# Mutations in a minibinder against an asparagine synthetase domain-containing protein

The surface that the binder covers on its target, a bacterial asparagine synthetase domain-containing protein, comprises an extended loop near the N-terminus, neighbouring helices that expose aliphatic and aromatic side chains, and loops bearing lysine and arginine. The binder has 65 residues, arranged as two helices and four strands.

Target sequence: MRYLLQPIPFSVRAYSLPDLFAGKLHAVLFRKWGSRVKGRDWYDMVWFAGRHPSVSLTHLEQRMRQSGNWTEPKSLDAADLRRLLLDAVARLDIDQARAEVVPFVRDRRALDVWSAGFFTDVIGRITPASGTGDKP

Starting binder sequence: QSLRELLERMLAYAKKNGVDAQRVGDAIINVYETGTIVVQQKDKDGEEYMNMFDTIDELVDFANQ

Predicted complex (target, then binder):
Amino acid sequence: MRYLLQPIPFSVRAYSLPDLFAGKLHAVLFRKWGSRVKGRDWYDMVWFAGRHPSVSLTHLEQRMRQSGNWTEPKSLDAADLRRLLLDAVARLDIDQARAEVVPFVRDRRALDVWSAGFFTDVIGRITPASGTGDKP
Amino acid sequence: QSLRELLERMLAYAKKNGVDAQRVGDAIINVYETGTIVVQQKDKDGEEYMNMFDTIDELVDFANQ
């Protein structure tokens, strides 16, 4: 049993779940990991979409502009996000992504359903957060 | 103080305020009013990653592995 023995906790800025999800989606779309996919990012996306599917498009756009991945004057909207994620599914090596994440999950049956169709369904659950739901 | 005791205190605060976020060493623990917990850390390359839990029990069980 391991105890929290030394670091004294202190308060920091909190992020909303929609803001955290936005950060995860940015990783799903744009993380550079050589020629490989970090399957953990896709596992985490599935977790959010199933439990907390509200995403801050404002926060995602901000991160994309900072990383040079959204340069258009128009704001990122839900249709743009869906298109980007579906393009990512089409390029995903699902077998490689599953193999990468297997060591980190306890219930491997959760990975048995991974398919392009499954991820398309997952992406369909993602919804834009309201402006009032985006605060930290 | 144990991890469970910290998390229970954070949950009590989160139920009043929506969320509590505390830095503990190299990790930031976020507890939401629903009991959801997100722990943010950096890997060896400095990239942020997170671990997500539905309950305090789930996180405590994970930490005891």

All structures and effects on binding described here are a computer model's informed guesses, and none has been measured. Mutations are always in the binder. Each mutant is made from and compared with the working design, the best sequence so far, which at first is the starting binder.

## V24A/E47L

V24A/E47L underperforms badly in silico, and the model cannot place it reliably on the target. In the working design, V24 on strand 1 rests against target P9, while E47 on strand 4 forms a salt bridge with target R31. Alanine offers less nonpolar surface and leucine has no charge, so either mutation could be responsible.

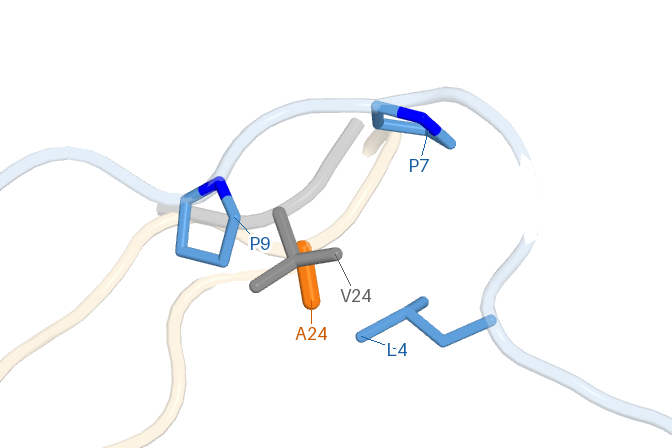
V24A near target L4, P7 and P9, with the mutant laid onto the earlier pose; in the close-ups, old side chains are gray, new ones orange and target residues blue. The close-ups each come from a single predicted structure, whose polar contacts are dashed; a bond that most other predictions lack is treated as absent in the text.

## A21L/N51Y

A21L/N51Y is expected to be a much weaker binder, and its placement is uncertain. The binder's A21, on strand 1, pairs its backbone with target V12 and nestles against V12 and A14, where leucine may not fit. On strand 4, tyrosine replaces an asparagine that hydrogen-bonds to target R40.

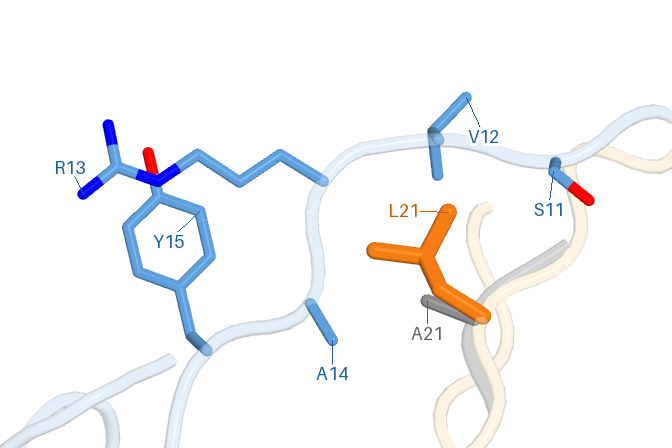
A21L beside target S11 to Y15, with the mutant laid onto the earlier pose.

## Q22S/N30V

In silico, Q22S/N30V underperforms by a wide margin. The binder's Q22, on strand 1, hydrogen-bonds to target S11, including its backbone, whereas N30 on strand 2 only grazes target A14 and Y15. Neither replacement keeps a stable contact. The binder shifts, losing the backbone pairing of its A21 with target V12 and the contact of its L6 with target P9. Serine may be too short to stand in for glutamine.

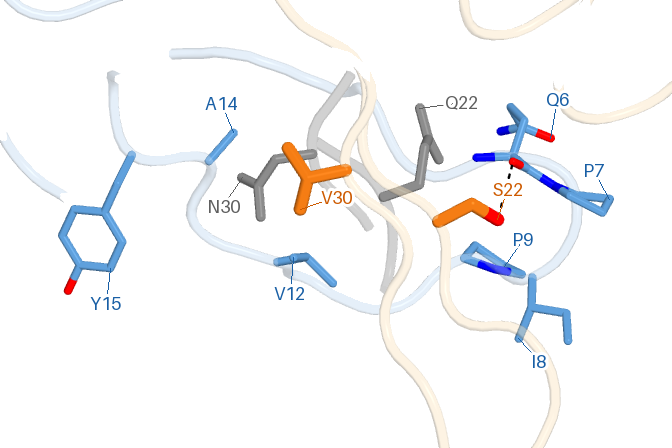
Q22S/N30V with target Q6 to P9, V12, A14 and Y15.

## V19Y/Q22D

Far weaker binding is predicted for V19Y/Q22D, which finds no dependable position. Both mutations lie on strand 1. A bulky tyrosine replaces the valine that meets target A14, and aspartate, being shorter than glutamine and lacking its amide donor, is unlikely to reproduce the hydrogen bonds to target S11.

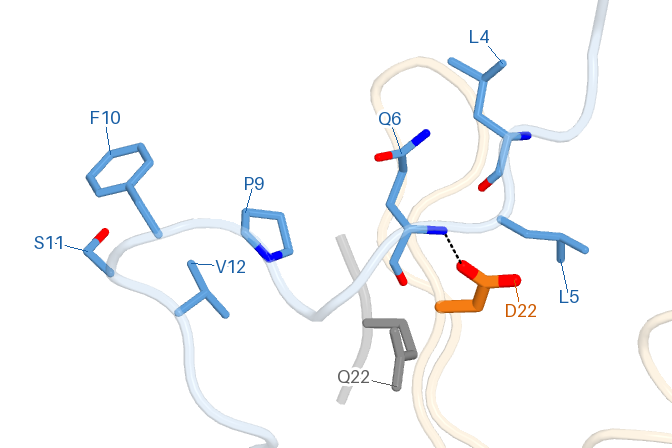
Q22D with target L4 to Q6 and P9 to V12.

## R23E/F53E

R23E/F53E also underperforms severely in silico, leaving no trustworthy model of the complex. The binder's R23 pairs its backbone with target F10 and lies against that residue, while F53 on strand 4 brushes target W47. Glutamate could keep the backbone bond in principle, but it reverses the charge at one site and replaces an aromatic ring at the other, possibly disturbing the binder's own fold.

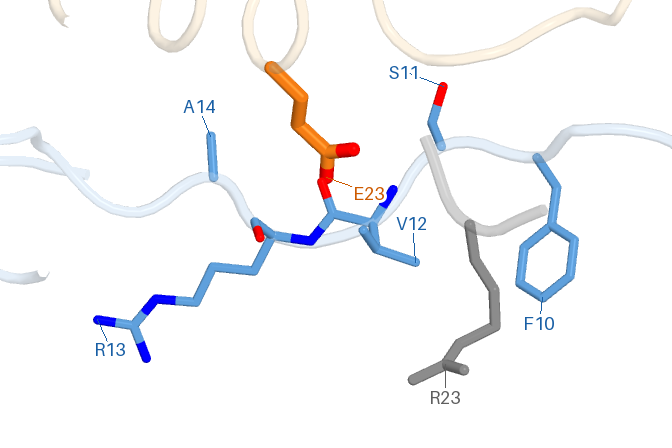
R23E beside target F10 to A14, with the mutant laid onto the earlier pose.

## T34D/E47D

T34D/E47D is expected to be a stronger binder. The binder's D47 keeps the glutamate's salt bridge to target R31, lies against that arginine and also pairs with target K38. The shorter acid seems well placed between these basic side chains. Loop residue T34 has no persistent contact, and its replacement comes just within reach of target H52. Although position 47 offers the clearer explanation, neither mutation is tested alone. Both enter the working design.

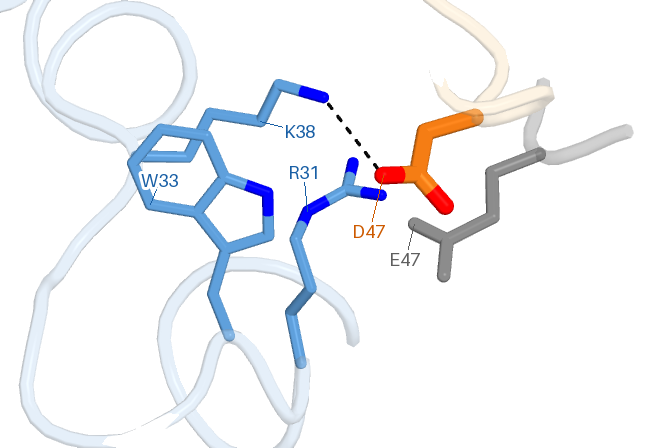
E47D with target R31, W33 and K38.

## A21F/M50R

Against the updated working design, A21F/M50R underperforms heavily in silico and cannot be positioned with confidence. Phenylalanine is probably too large for the alanine's place beside target V12 and A14. Arginine, meanwhile, brings a charge to strand 4 where methionine lies against the nonpolar target residues L20 and F48.

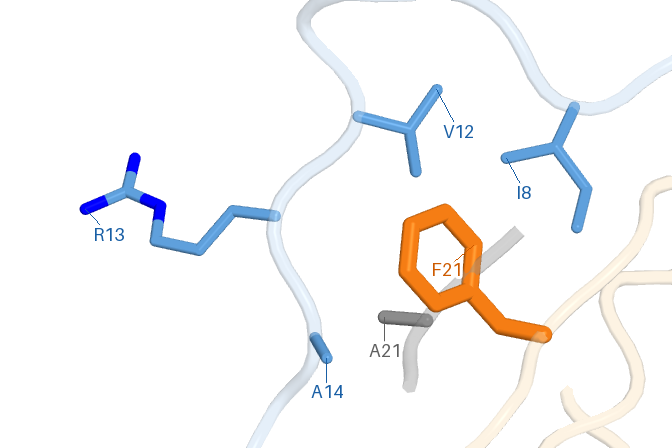
A21F with target I8 and V12 to A14.

## R23F/F62M

R23F/F62M is expected to be a far weaker binder. The binder shifts, and its F23 merely skims target P9, without the arginine's backbone pairing or packing with target F10. On helix 2, F62 lies against target R106, which methionine scarcely reaches. The binder's L6 and V19 also lose target P9 and A14, suggesting that the whole edge along the N-terminal loop has loosened.

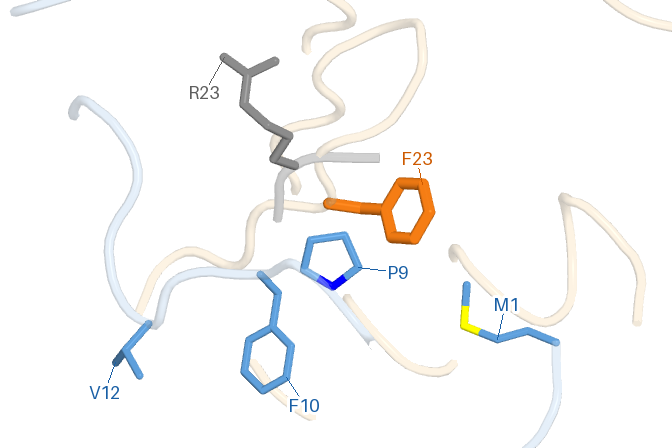
R23F with target M1, P9, F10 and V12.

## L3F/F53L

The mutant L3F/F53L underperforms sharply in silico. In the working design, L3 on helix 1 meets target L4 and F53 meets target R106, but neither replacement holds a contact. The backbone hydrogen bond from binder M52 to target R106 disappears too. A flat ring may support the arginine better than a branched leucine does, though the mutation in the helix could matter as much.

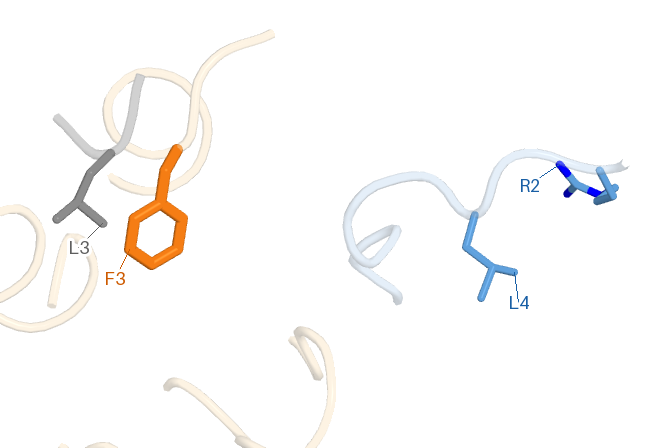
L3F with target R2 and L4.

## V24F/D43R

Weaker binding is expected of V24F/D43R. The binder's V24 touches target L4 and P9, and phenylalanine exchanges L4 for P7, so the ring appears to find room. On strand 3, D43 forms a salt bridge with target K38, whereas arginine makes no lasting contact. Placing a positive charge near that lysine is the likelier cause.

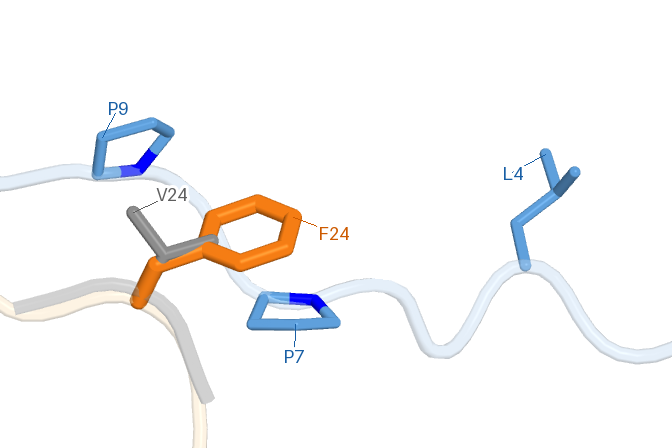
V24F with target L4, P7 and P9.

## Y49R/M52F

Y49R/M52F outperforms the working design in silico. Both mutations are on strand 4, where position 49 only brushes target R40 as either tyrosine or arginine. The binder's F52 retains the methionine's contacts with target D44 and W47 and its backbone hydrogen bond to target R106, and it also reaches target F48. A rigid ring plausibly fills this aromatic patch better than a flexible methionine, although its effect is not isolated. Both mutations are carried forward.

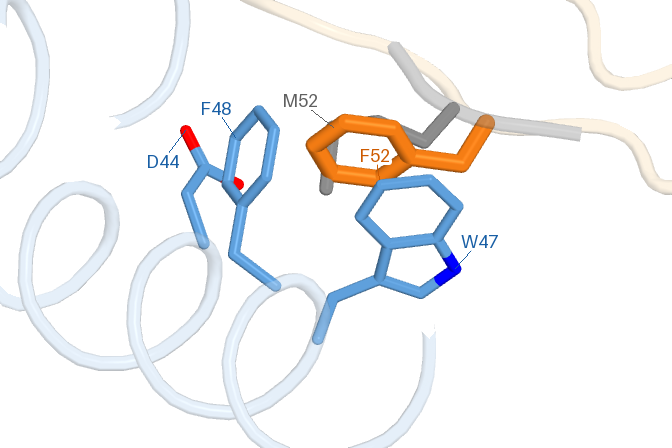
M52F with target D44, W47 and F48.

## S2V/L3A

S2V/L3A is expected to be a weaker binder than the new working design. Near the binder's N-terminus, S2 and L3 now make only glancing contact with target L4, and the replacements make none that persists. Farther away, binder R49 gains target F104, while F52 loses its backbone bond to target R106. The slight local contacts do not readily explain the result.

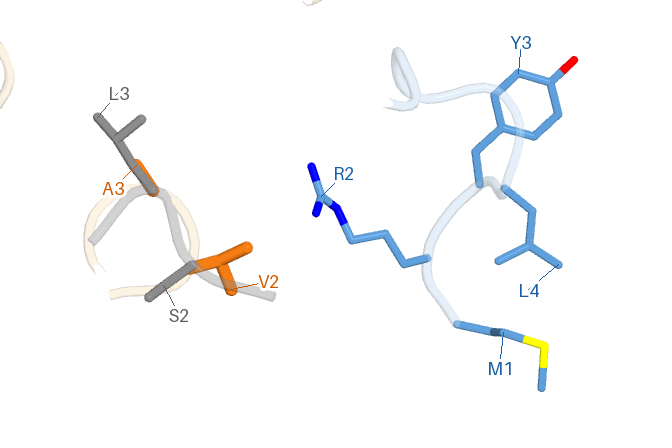
S2V/L3A with target M1 to L4.

## D45V/E58Y

With D45V/E58Y, the binder underperforms drastically in silico and has no reliable placement. Its D45, in the loop between strands 3 and 4, forms a salt bridge with target K38, and E58 on helix 2 forms another with target R106. Neither uncharged replacement can do the same, which probably deprives the binder of anchors at separate sites.

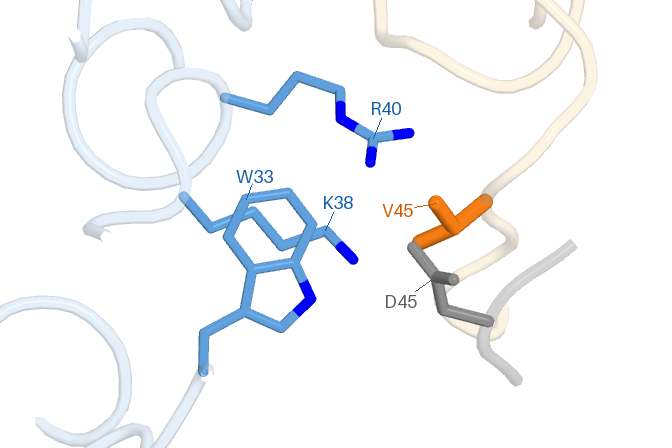
D45V near target W33, K38 and R40, with the mutant laid onto the earlier pose.

## Q1D/F52I

Q1D/F52I is expected to be a much weaker binder. At the N-terminus, aspartate gives up the glutamine's faint contacts with target L4 and P9. The binder's I52 still meets target D44, W47 and F48, but its backbone bond to target R106 is gone, as are the links from binder E58 to target R106 and from binder T36 to target H52. A β-branched side chain may reach the same patch while seating the strand differently.

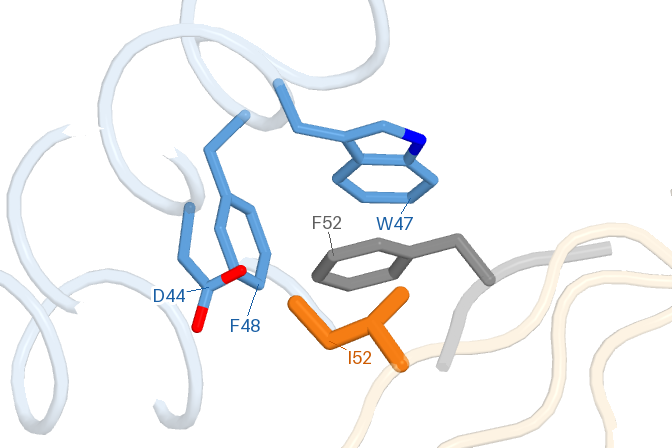
F52I with target D44, W47 and F48.

## D45N/D47Q

D45N/D47Q underperforms in silico. The binder's N45 loses the salt bridge to target K38, and Q47 lies against target W33 instead of pairing with R31 and K38. The backbone bond from binder F52 to target R106 also lapses. Because the amides remain polar and similar in size to the acids, the result suggests that negative charge itself is valuable here.

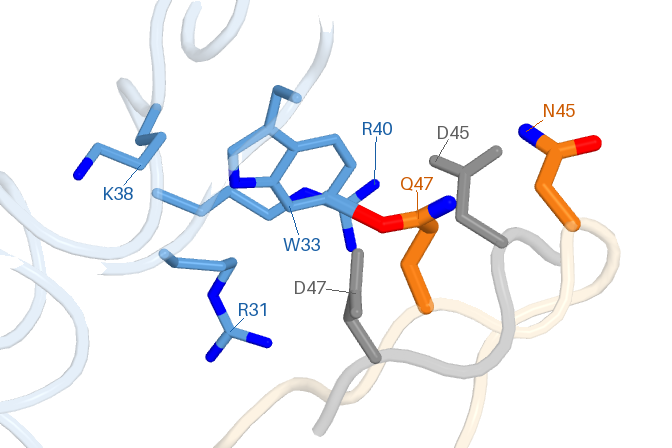
D45N/D47Q with target R31, W33, K38 and R40.

## Q1I/A21V

A far weaker binder is expected from Q1I/A21V. Isoleucine loses the light terminal contacts with target L4 and P9. The binder's V21 touches target I8 and A14 but lacks the alanine's backbone pairing with target V12, and as the binder shifts, its Q22 releases target S11. Together with the leucine and phenylalanine mutants, this suggests little room at position 21, although each carries a second mutation.

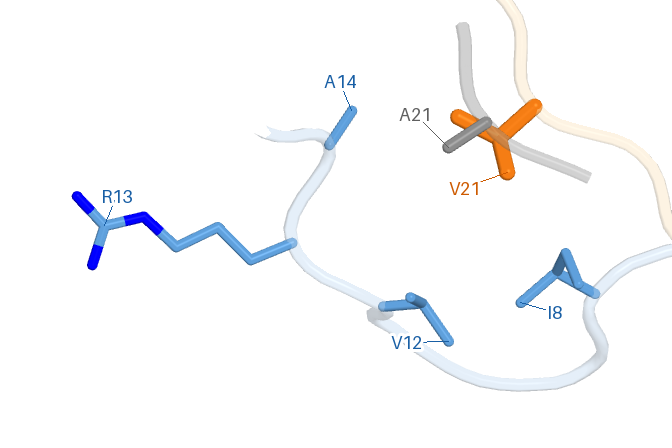
A21V with target I8 and V12 to A14.

## M50H/F52L

In silico, M50H/F52L underperforms greatly. The binder's M50 now lies against target K24 and F48, whereas the more polar histidine only grazes K24. Leucine at position 52 keeps target D44 and W47 but loses F48 and the backbone bond to target R106. Both strand 4 positions thus withdraw from target F48, a loss that new contacts by binder A21 and T36 apparently cannot offset.

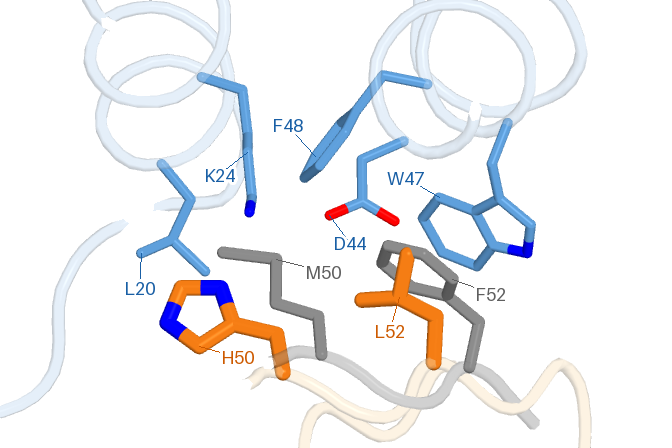
M50H/F52L with target L20, K24, D44, W47 and F48.

## I28K/E58R

I28K/E58R is expected to be a weaker binder. On strand 2, lysine maintains the isoleucine's contact with target V12, presumably through its aliphatic stem. Arginine at position 58 abolishes the salt bridge to target R106, and binder F52 loses its backbone bond to the same residue. Repulsion between the arginines is a reasonable explanation, though the lysine may contribute.

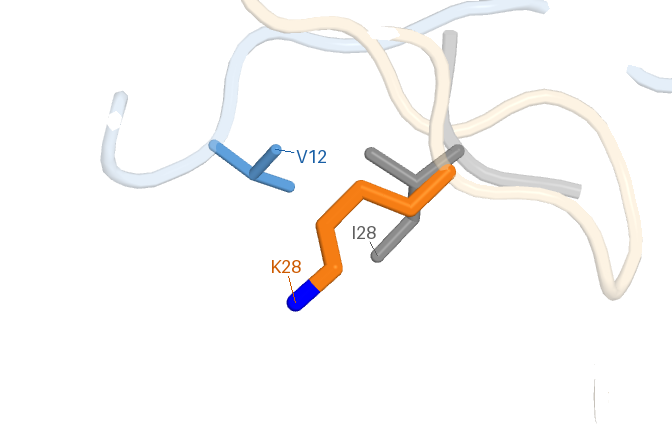
I28K with target V12.

## The resulting design

The best design overall carries T34D/E47D/Y49R/M52F. It is expected to be a much stronger binder than the starting sequence, and its interface is predicted with confidence.

Final binder sequence: QSLRELLERMLAYAKKNGVDAQRVGDAIINVYEDGTIVVQQKDKDGDERMNFFDTIDELVDFANQ

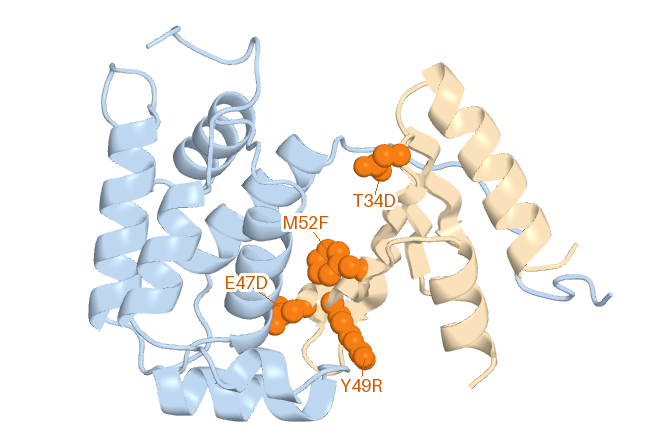
The final complex, with the target pale blue, the binder pale orange and side chains that differ from the start shown as orange spheres.

## What the target wants from a binder

Because every mutant combines two mutations, preferences at single positions remain inferences. Along the target's N-terminal loop, the predictions favor a closely fitted strand whose backbone pairs with target V12 and F10. In the binder, this means a small alanine at 21, glutamine at 22 to hydrogen-bond with target S11, and arginine at 23, flanked by V19 and V24 against target A14 and the prolines.

On the target's helices, the predictions favor methionine at binder position 50 and phenylalanine at 52, which together cover target F48, with the ring also meeting W47. The binder's Y32, T36 and V38 contact target L17, W47 and L20 respectively, but their alternatives are untested.

Around the basic loops, the predictions favor acids: binder D43, D45 and D47 facing target R31, K38 and R40, and binder E58 facing target R106, which F53 also supports. The binder's D54 pairs with target R51, though it too is untested.

The predictions argue against enlarging binder position 21, shortening 22, putting polar or charged residues at 50, substituting branched aliphatic side chains for the rings at 52 and 53, and neutralizing or reversing the acids that face the target's lysine and arginines.